Minibinder mutants against a Capnocytophaga carboxypeptidase-like regulatory domain-containing protein

The target was a carboxypeptidase-like regulatory domain-containing protein from Capnocytophaga; the sequence used may be one domain of it.

Target sequence: MYKYLLFWGLLLCCIPSLCAQETITVRGRVTDTQGSPLLGVSVILEGTTKGASTNEKGFYEIHRVPLGSQTFIFSSIGYETVKKAFEVTPNPSGNHTHLDIALQGSRRIGSKSA

Starting binder sequence: ENLRELIRVVRGSRRARRLVLEDNIIVAKIFGLSEDVVRKLEEADTDEEFEEAMRAFYDAASELAKNDPELMEFIEMKLKNDAKVIRRILNQ

A model of the two together, with the target as the first chain:
Amino acid sequence: MYKYLLFWGLLLCCIPSLCAQETITVRGRVTDTQGSPLLGVSVILEGTTKGASTNEKGFYEIHRVPLGSQTFIFSSIGYETVKKAFEVTPNPSGNHTHLDIALQGSRRIGSKSA
Amino acid sequence: ENLRELIRVVRGSRRARRLVLEDNIIVAKIFGLSEDVVRKLEEADTDEEFEEAMRAFYDAASELAKNDPELMEFIEMKLKNDAKVIRRILNQ
Repeated sequence: MYKYLLFWGLLLCCIPSLCAQETITVRGRVTDTQGSPLLGVSVILEGTTKGASTNEKGFYEIHRVPLGSQTFIFSSIGYETVKKAFEVTPNPSGNHTHLDIALQGSRRIGSKSA
Repeated sequence: ENLRELIRVVRGSRRARRLVLEDNIIVAKIFGLSEDVVRKLEEADTDEEFEEAMRAFYDAASELAKNDPELMEFIEMKLKNDAKVIRRILNQ
């Protein structure tokens, strides 16, 4: 008498939340050209209002970055601004990706070796 | 709070004010803040002009962020970290 009771638990609601997660967290470290970490670097995703500021160890983290070709702007007190084109793709093992950069000091050098 | 601390930290140092302003001009342009705000940042020289320019920047950025708490968090963290960077430059 007891065997027909619970059929509703077996419904495979394979829900594909095929919700394409169109975003991922981008993390990284910003240093000078000698490998020293830079505090307070503004990392801004061009064309958006998303950004982060690096901590004392030079690390930053930007959440919900769209996948695909993105341009990151790195701006820091005393350093030259850098625009870095980067293909944001999910890595195989995680919900984040990594972009490290080194900034060159903004010393007023009148000429570059060219 | 963070803005007031930054203003306090740079007070009396033209070098510190210029360093902060140069960085904020870049950010203001990236976010498309009004030309009036960018001009105030570019033209500020004295402690009083710095305060005025940075308040204009903060007000415009806050208006941009009024429906974007993540942007507001970035603005606050940026100001906080800028003060730390300047303190290290001046206090070293």

Every structure and every verdict below was computed by prediction, and none was measured at the bench.

1. Mutant I26T/D68S/I86V changed helix 2, a loop and helix 5 of the binder. It was predicted to be tolerated, with no clear change, and the parent sequence was kept. T26 still reached target T81, as I26 had. S68 lost the hydrogen bond D68 made to target T49, and the shorter V86 only grazed target I77, where I86 had packed. L19 picked up target I109, which may have offset these small losses.

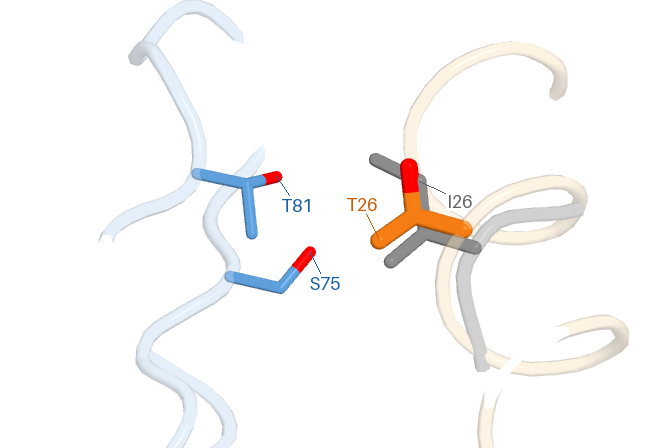
Close-up of I26T near target S75 and T81, with the old side chain gray, the new one orange and the target's residues blue. Only one of the repeated predictions is pictured each time, with dashes for its possible hydrogen bonds; the discussion ignores those that don't recur across predictions.

2. Mutant D23V/F31V/E70T replaced two helix 2 residues and one in helix 5. The predicted effect was neutral, and the parent sequence stayed. D23 had hydrogen-bonded to target S75 and the backbone of S76; V23 could only pack on S76 and I77. V31 kept target T49 but lost I44, and T70 gave up the salt bridge between E70 and target R64. Nonpolar packing by V23 may have made up for its missing hydrogen bonds.

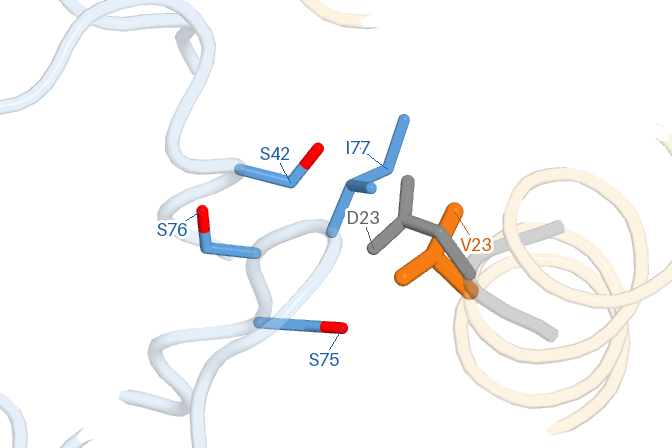
Close-up of D23V with target S42, S75, S76 and I77.

3. Mutant E70V/F74I altered two helix 5 positions. The calculation disfavored it, and the parent sequence was retained. V70 lost the salt bridge to target R64. F74 had packed across target S42, I44, G51 and A52, whereas I74 held only G51. Since E70T had been tolerated within the previous mutant, the smaller side chain at 74 is the likelier cause, though the pair was not separated.

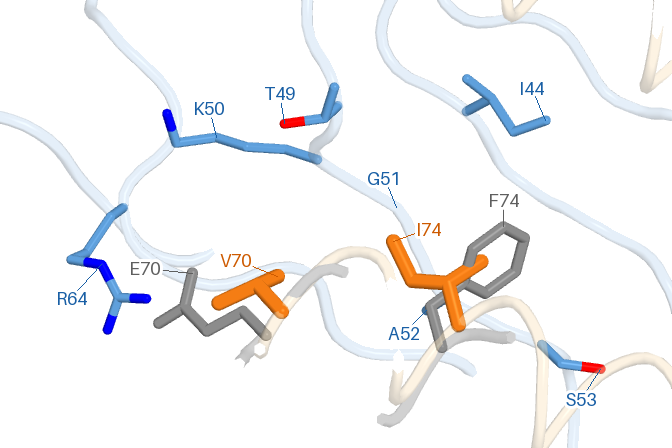
Close-up of E70V and F74I with target I44, T49, K50, G51, A52, S53 and R64.

4. Mutant D82L/K84L put two leucines into helix 5. It was computed to be neither better nor worse, so the parent sequence remained. L82 still packed on target I77 and L84 on target L39, both nonpolar partners that leucine suits. Elsewhere, I26 lost target T81 and D68 lost its hydrogen bond to T49, while K78 gained one to S42 and L19 gained I109.

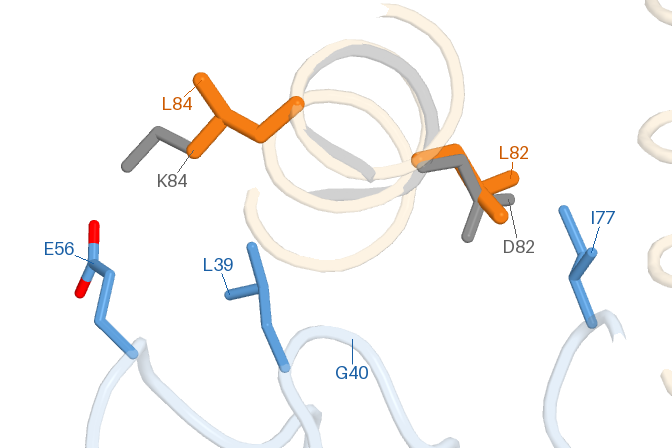
Close-up of D82L and K84L with target L39, G40, E56 and I77.

5. Mutant D23H/L64Y/N81Y introduced one ring in each of helices 2, 4 and 5. The predicted effect was negative, and the parent sequence was kept. H23 hydrogen-bonded to target S42 and S75, and Y64 packed on T49. N81 had hydrogen-bonded to target S53 and the backbone of T54; Y81 packed on L39, G40 and S53 without either bond. That loss may have contributed, as may the loss of I77 by L19 and I86.

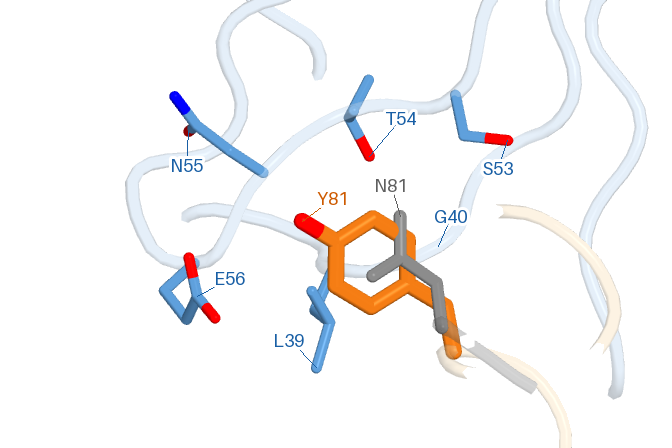
Close-up of N81Y with target L39, G40, S53, T54, N55 and E56.

6. Mutant E22T/I26T/E70Y changed two helix 2 residues and one in helix 5. It was predicted to be tolerated without gain, and the parent sequence stayed. T22 had no steady target contact, and T26 let go of target T81. Y70 exchanged the salt bridge with target R64 for packing on H63. Contact between two aromatic rings may have compensated for the lost charge pair.

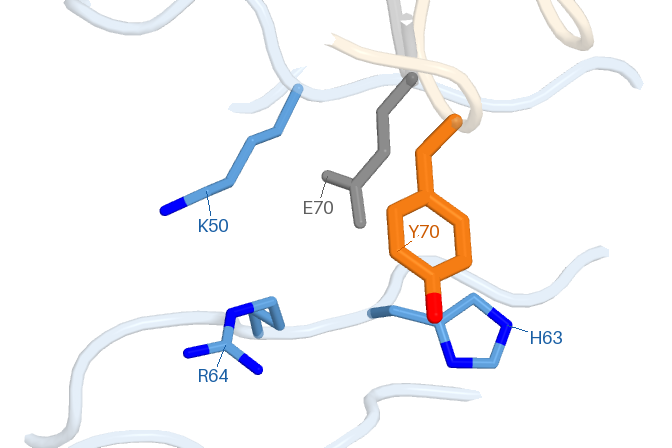
Close-up of E70Y with target K50, H63 and R64.

7. Mutant N81Q/R88D/I89V lay entirely in helix 5. It was computed to be unfavorable, and the parent sequence was retained. The longer Q81 kept the hydrogen bond to the backbone of target T54 but lost the one to S53 and the packing on L39. D88 could not replace R88, which had packed on L39 and paired with target E56; two acids repel. V89 had no steady contact. The substitutions cannot be ranked against one another.

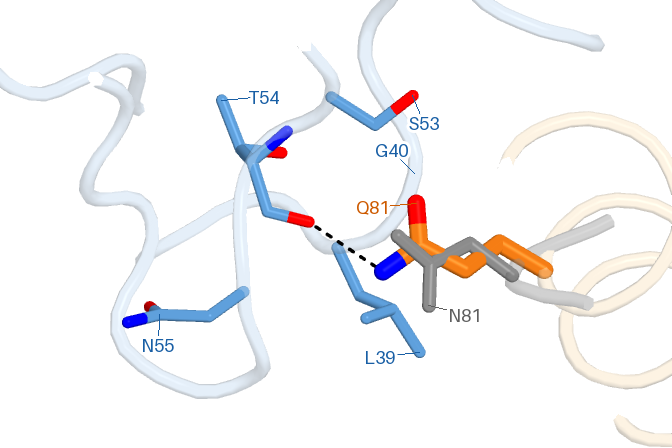
Close-up of N81Q with target L39, G40, S53, T54 and N55.

8. Mutant D68H/K78S/V85F combined a loop change with two in helix 5. It was predicted to be strongly damaging, and the parent sequence was kept. D68 had hydrogen-bonded to target T49, K78 had sat close to S42 and S53, and V85 had packed on L39 and I77. The mutant complex could not be placed reliably, so its new contacts cannot be read. F85 is much bulkier than valine and may not have fitted, but nothing isolates it.

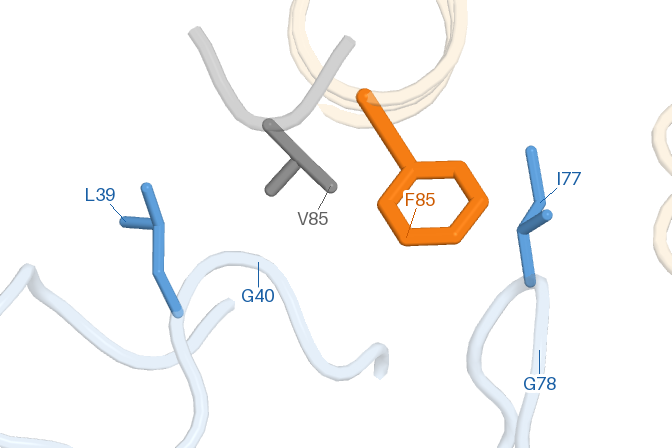
Close-up of V85F with target L39, G40, I77 and G78.

9. Mutant I30T/F31L/F57M changed two helix 2 residues and one in helix 4. It was predicted to be advantageous and became the parent sequence. T30 still packed on target I44 and I73, and L31 on I44 and T49, as the larger side chains had. M57, like F57, had no steady target contact, and L19 lost I77. The contacts do not explain the gain, and credit cannot be divided among the three.

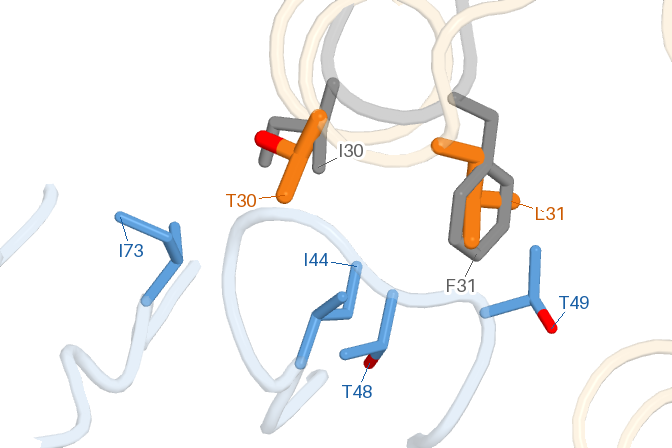
Close-up of I30T and F31L with target I44, T48, T49 and I73.

10. Mutant E70T/K78T/R88W, built on the new parent sequence, changed helix 5 only. The calculation disfavored it, and the parent was unchanged. T70 lost the salt bridge to target R64, and T78 stayed near S42 and S53 as K78 had. W88 packed on target K112 but abandoned the salt bridge between R88 and E56. An uncharged ring cannot pair with that acid, which may have mattered.

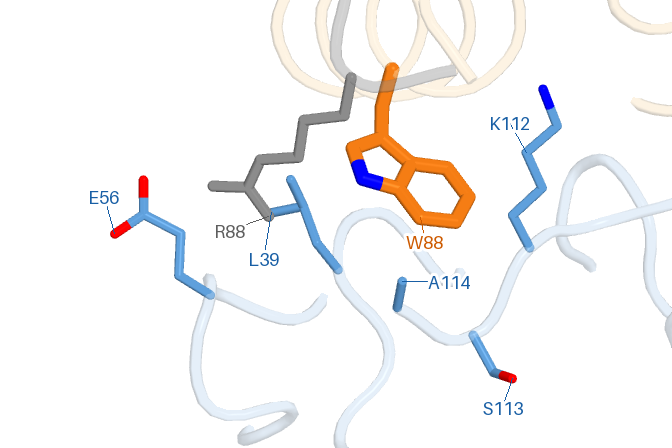
Close-up of R88W with target L39, E56, K112, S113 and A114.

11. Mutant D23Y/D68E/N81Y joined changes in helix 2, a loop and helix 5. The predicted effect was negative, and the parent sequence stayed. Y23 packed on target S42, S75, S76 and I77 and hydrogen-bonded to S42, while E68 gained a hydrogen bond to T49. Y81 packed widely, reaching N55, but again lost the hydrogen bonds of N81 to S53 and the backbone of T54. More packing evidently did not offset what was lost.

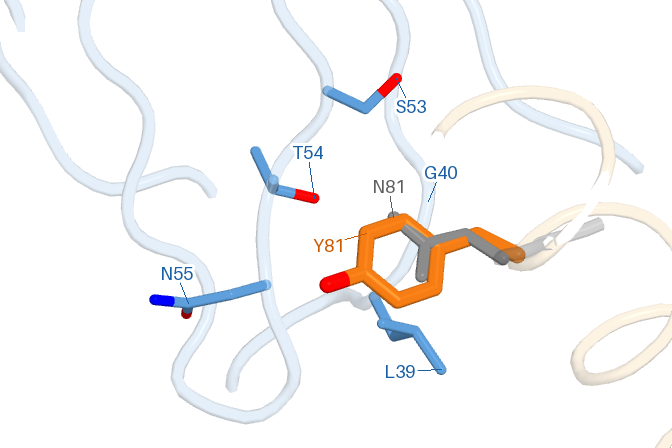
Close-up of N81Y in the second parent sequence, with target L39, G40, S53, T54 and N55.

12. Mutant L71V/F74M/R88D altered three helix 5 residues. It was predicted to be severely damaging, and the parent sequence was retained. V71 still packed on target T49. M74 held G51 and A52 but lost the S42, I44 and S53 contacts of F74, and D88 lost the salt bridge to E56. Less packing and a reversed charge plausibly acted together; their shares are unknown.

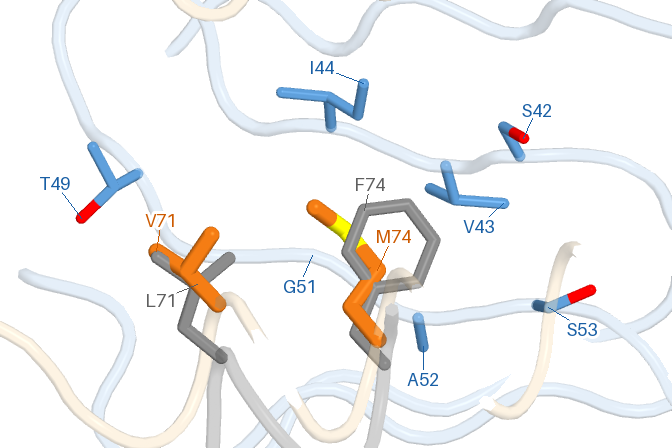
Close-up of L71V and F74M with target S42, V43, I44, T49, G51, A52 and S53.

13. Mutant L71N/N81D/I89Y was again confined to helix 5. It was computed to be unfavorable, and the parent sequence was kept. N71 traded packing on target T49 for hydrogen bonds to its side chain and backbone. D81 kept L39, G40 and the hydrogen bond to S53, but not the one to the backbone of T54. Y89 found no steady contact. The lost bond at 81 is one possible reason.

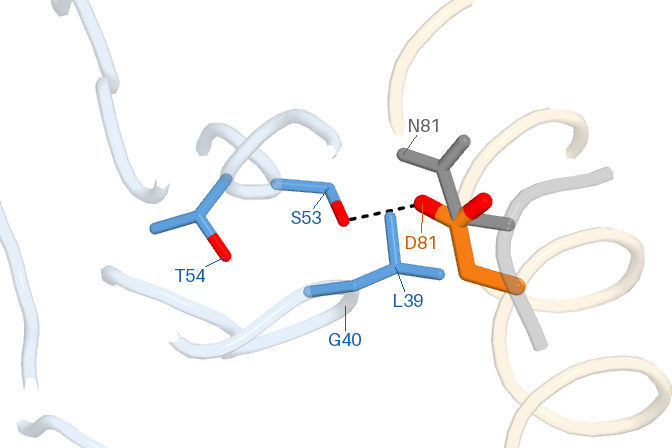
Close-up of N81D with target L39, G40, S53 and T54.

14. Mutant E1D/D36K changed the first residue, in a loop, and one in helix 3. It was favored by the calculation and became the parent sequence. Neither position had a steady target contact before or after. E1D kept a negative charge and D36K reversed one, but the contacts give no reason for the improvement, and the two were not tested apart.

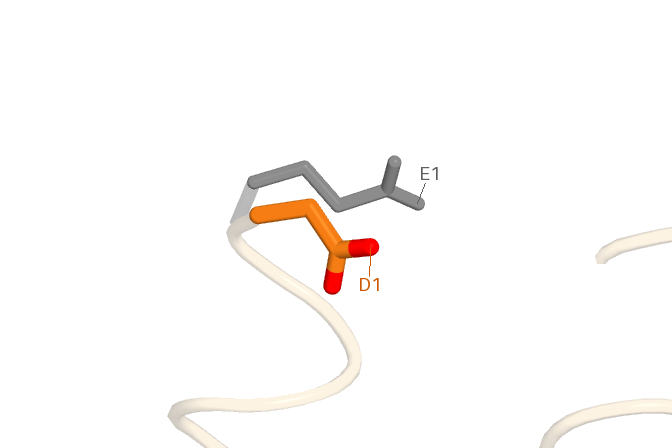
Close-up of E1D, with no target residue close enough to be drawn.

15. Mutant D23E/L31F/L71M, built on the latest parent sequence, changed two helix 2 residues and one in helix 5. It was predicted to be tolerated, no better than the parent, which remained. E23 hydrogen-bonded to target S42 and S75 but lost the backbone of S76. F31 packed on I44 and T49, and M71 still packed on T49. Each replacement was similar in character to the original, which fits the small effect.

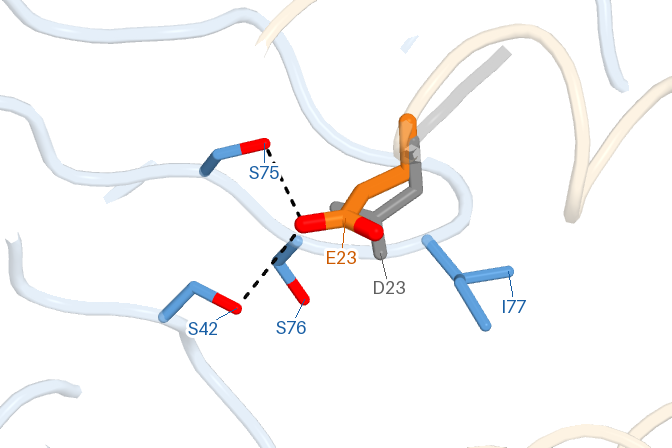
Close-up of D23E with target S42, S75, S76 and I77.

16. Mutant L19M/D23F/N81H touched helix 2 twice and helix 5 once. The predicted effect was neutral, and the parent sequence stayed. M19 moved from target I109 to I77, and F23 replaced hydrogen bonds with packing on S42, S75, S76 and I77. H81 preserved the hydrogen bonds of N81 to S53 and the backbone of T54, which may help explain the tolerance, although V27, M77 and I86 lost contacts.

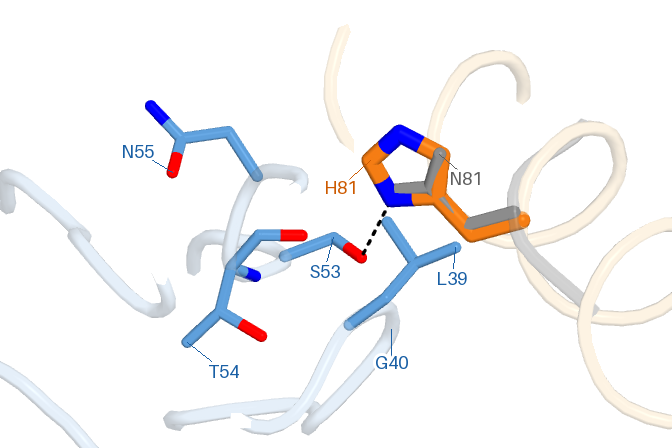
Close-up of N81H with target L39, G40, S53, T54 and N55.

17. Mutant I26N/L71N/N81K changed helix 2 once and helix 5 twice. It was disfavored by the calculation, and the parent sequence was retained. N26 hydrogen-bonded to target T81, and N71 both packed on and hydrogen-bonded to T49. K81 kept hydrogen bonds to S53 and the backbone of T54, yet F74 and M77 lost S53. The new polar contacts did not prevent the decline, and the contacts do not single out a cause.

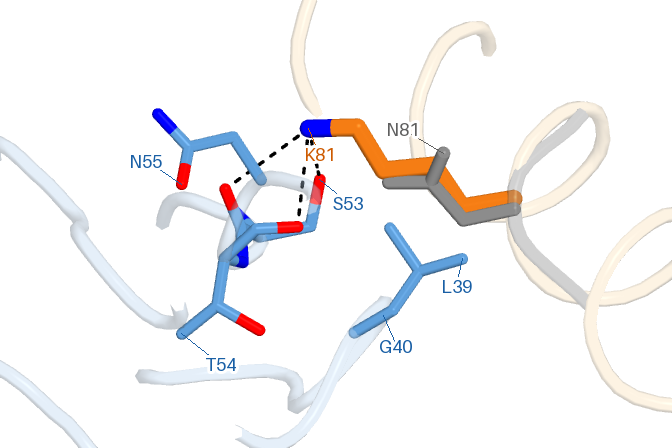
Close-up of N81K with target L39, G40, S53, T54 and N55.

The best design overall was the parent sequence carrying I30T/F31L/F57M/E1D/D36K, predicted to be far better than the starting binder.

Final binder sequence: DNLRELIRVVRGSRRARRLVLEDNIIVAKTLGLSEKVVRKLEEADTDEEFEEAMRAMYDAASELAKNDPELMEFIEMKLKNDAKVIRRILNQ

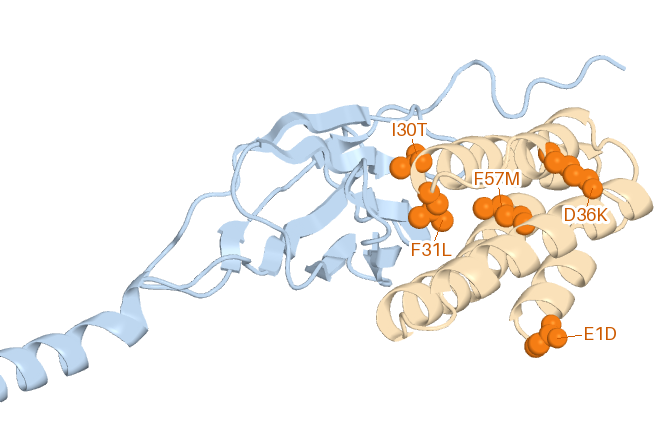
The whole final complex, with the target pale blue, the binder pale orange and the side chains that differ from the start shown as orange spheres.

What this target wants from a binder, as far as the predictions go, is a well-fitted helix 5 supported by a more forgiving helix 2. At 74 they favor phenylalanine, whose broad ring covers target S42, I44, G51, A52 and S53; mutants with isoleucine or methionine there declined. At 81 they favor asparagine, bonded to S53 and the backbone of T54. Histidine was tolerated, while mutants with tyrosine, glutamine, aspartate or lysine fell, always alongside other changes. At 88 they favor arginine to pair with E56; aspartate and tryptophan appeared only in losing mutants. At 71 a nonpolar side chain looks safer: methionine was tolerated, but asparagine appeared in two declines and valine in a severe one. Valine at 85 is best left alone, since the one mutant with phenylalanine there collapsed, though other changes came with it.

Elsewhere there is more freedom. Position 23 accepted valine, glutamate or phenylalanine, and the salt bridge from E70 to R64 seems dispensable. Leucines at 82 and 84 were tolerated. Threonine at 30 and leucine at 31 belonged to a favorable mutant, but their separate value is unknown, as is that of the changes at 1, 36 and 57, away from the target. The main things to avoid are shrinking F74, reversing the charge at 88, and trading the hydrogen bonds of N81 for bulk.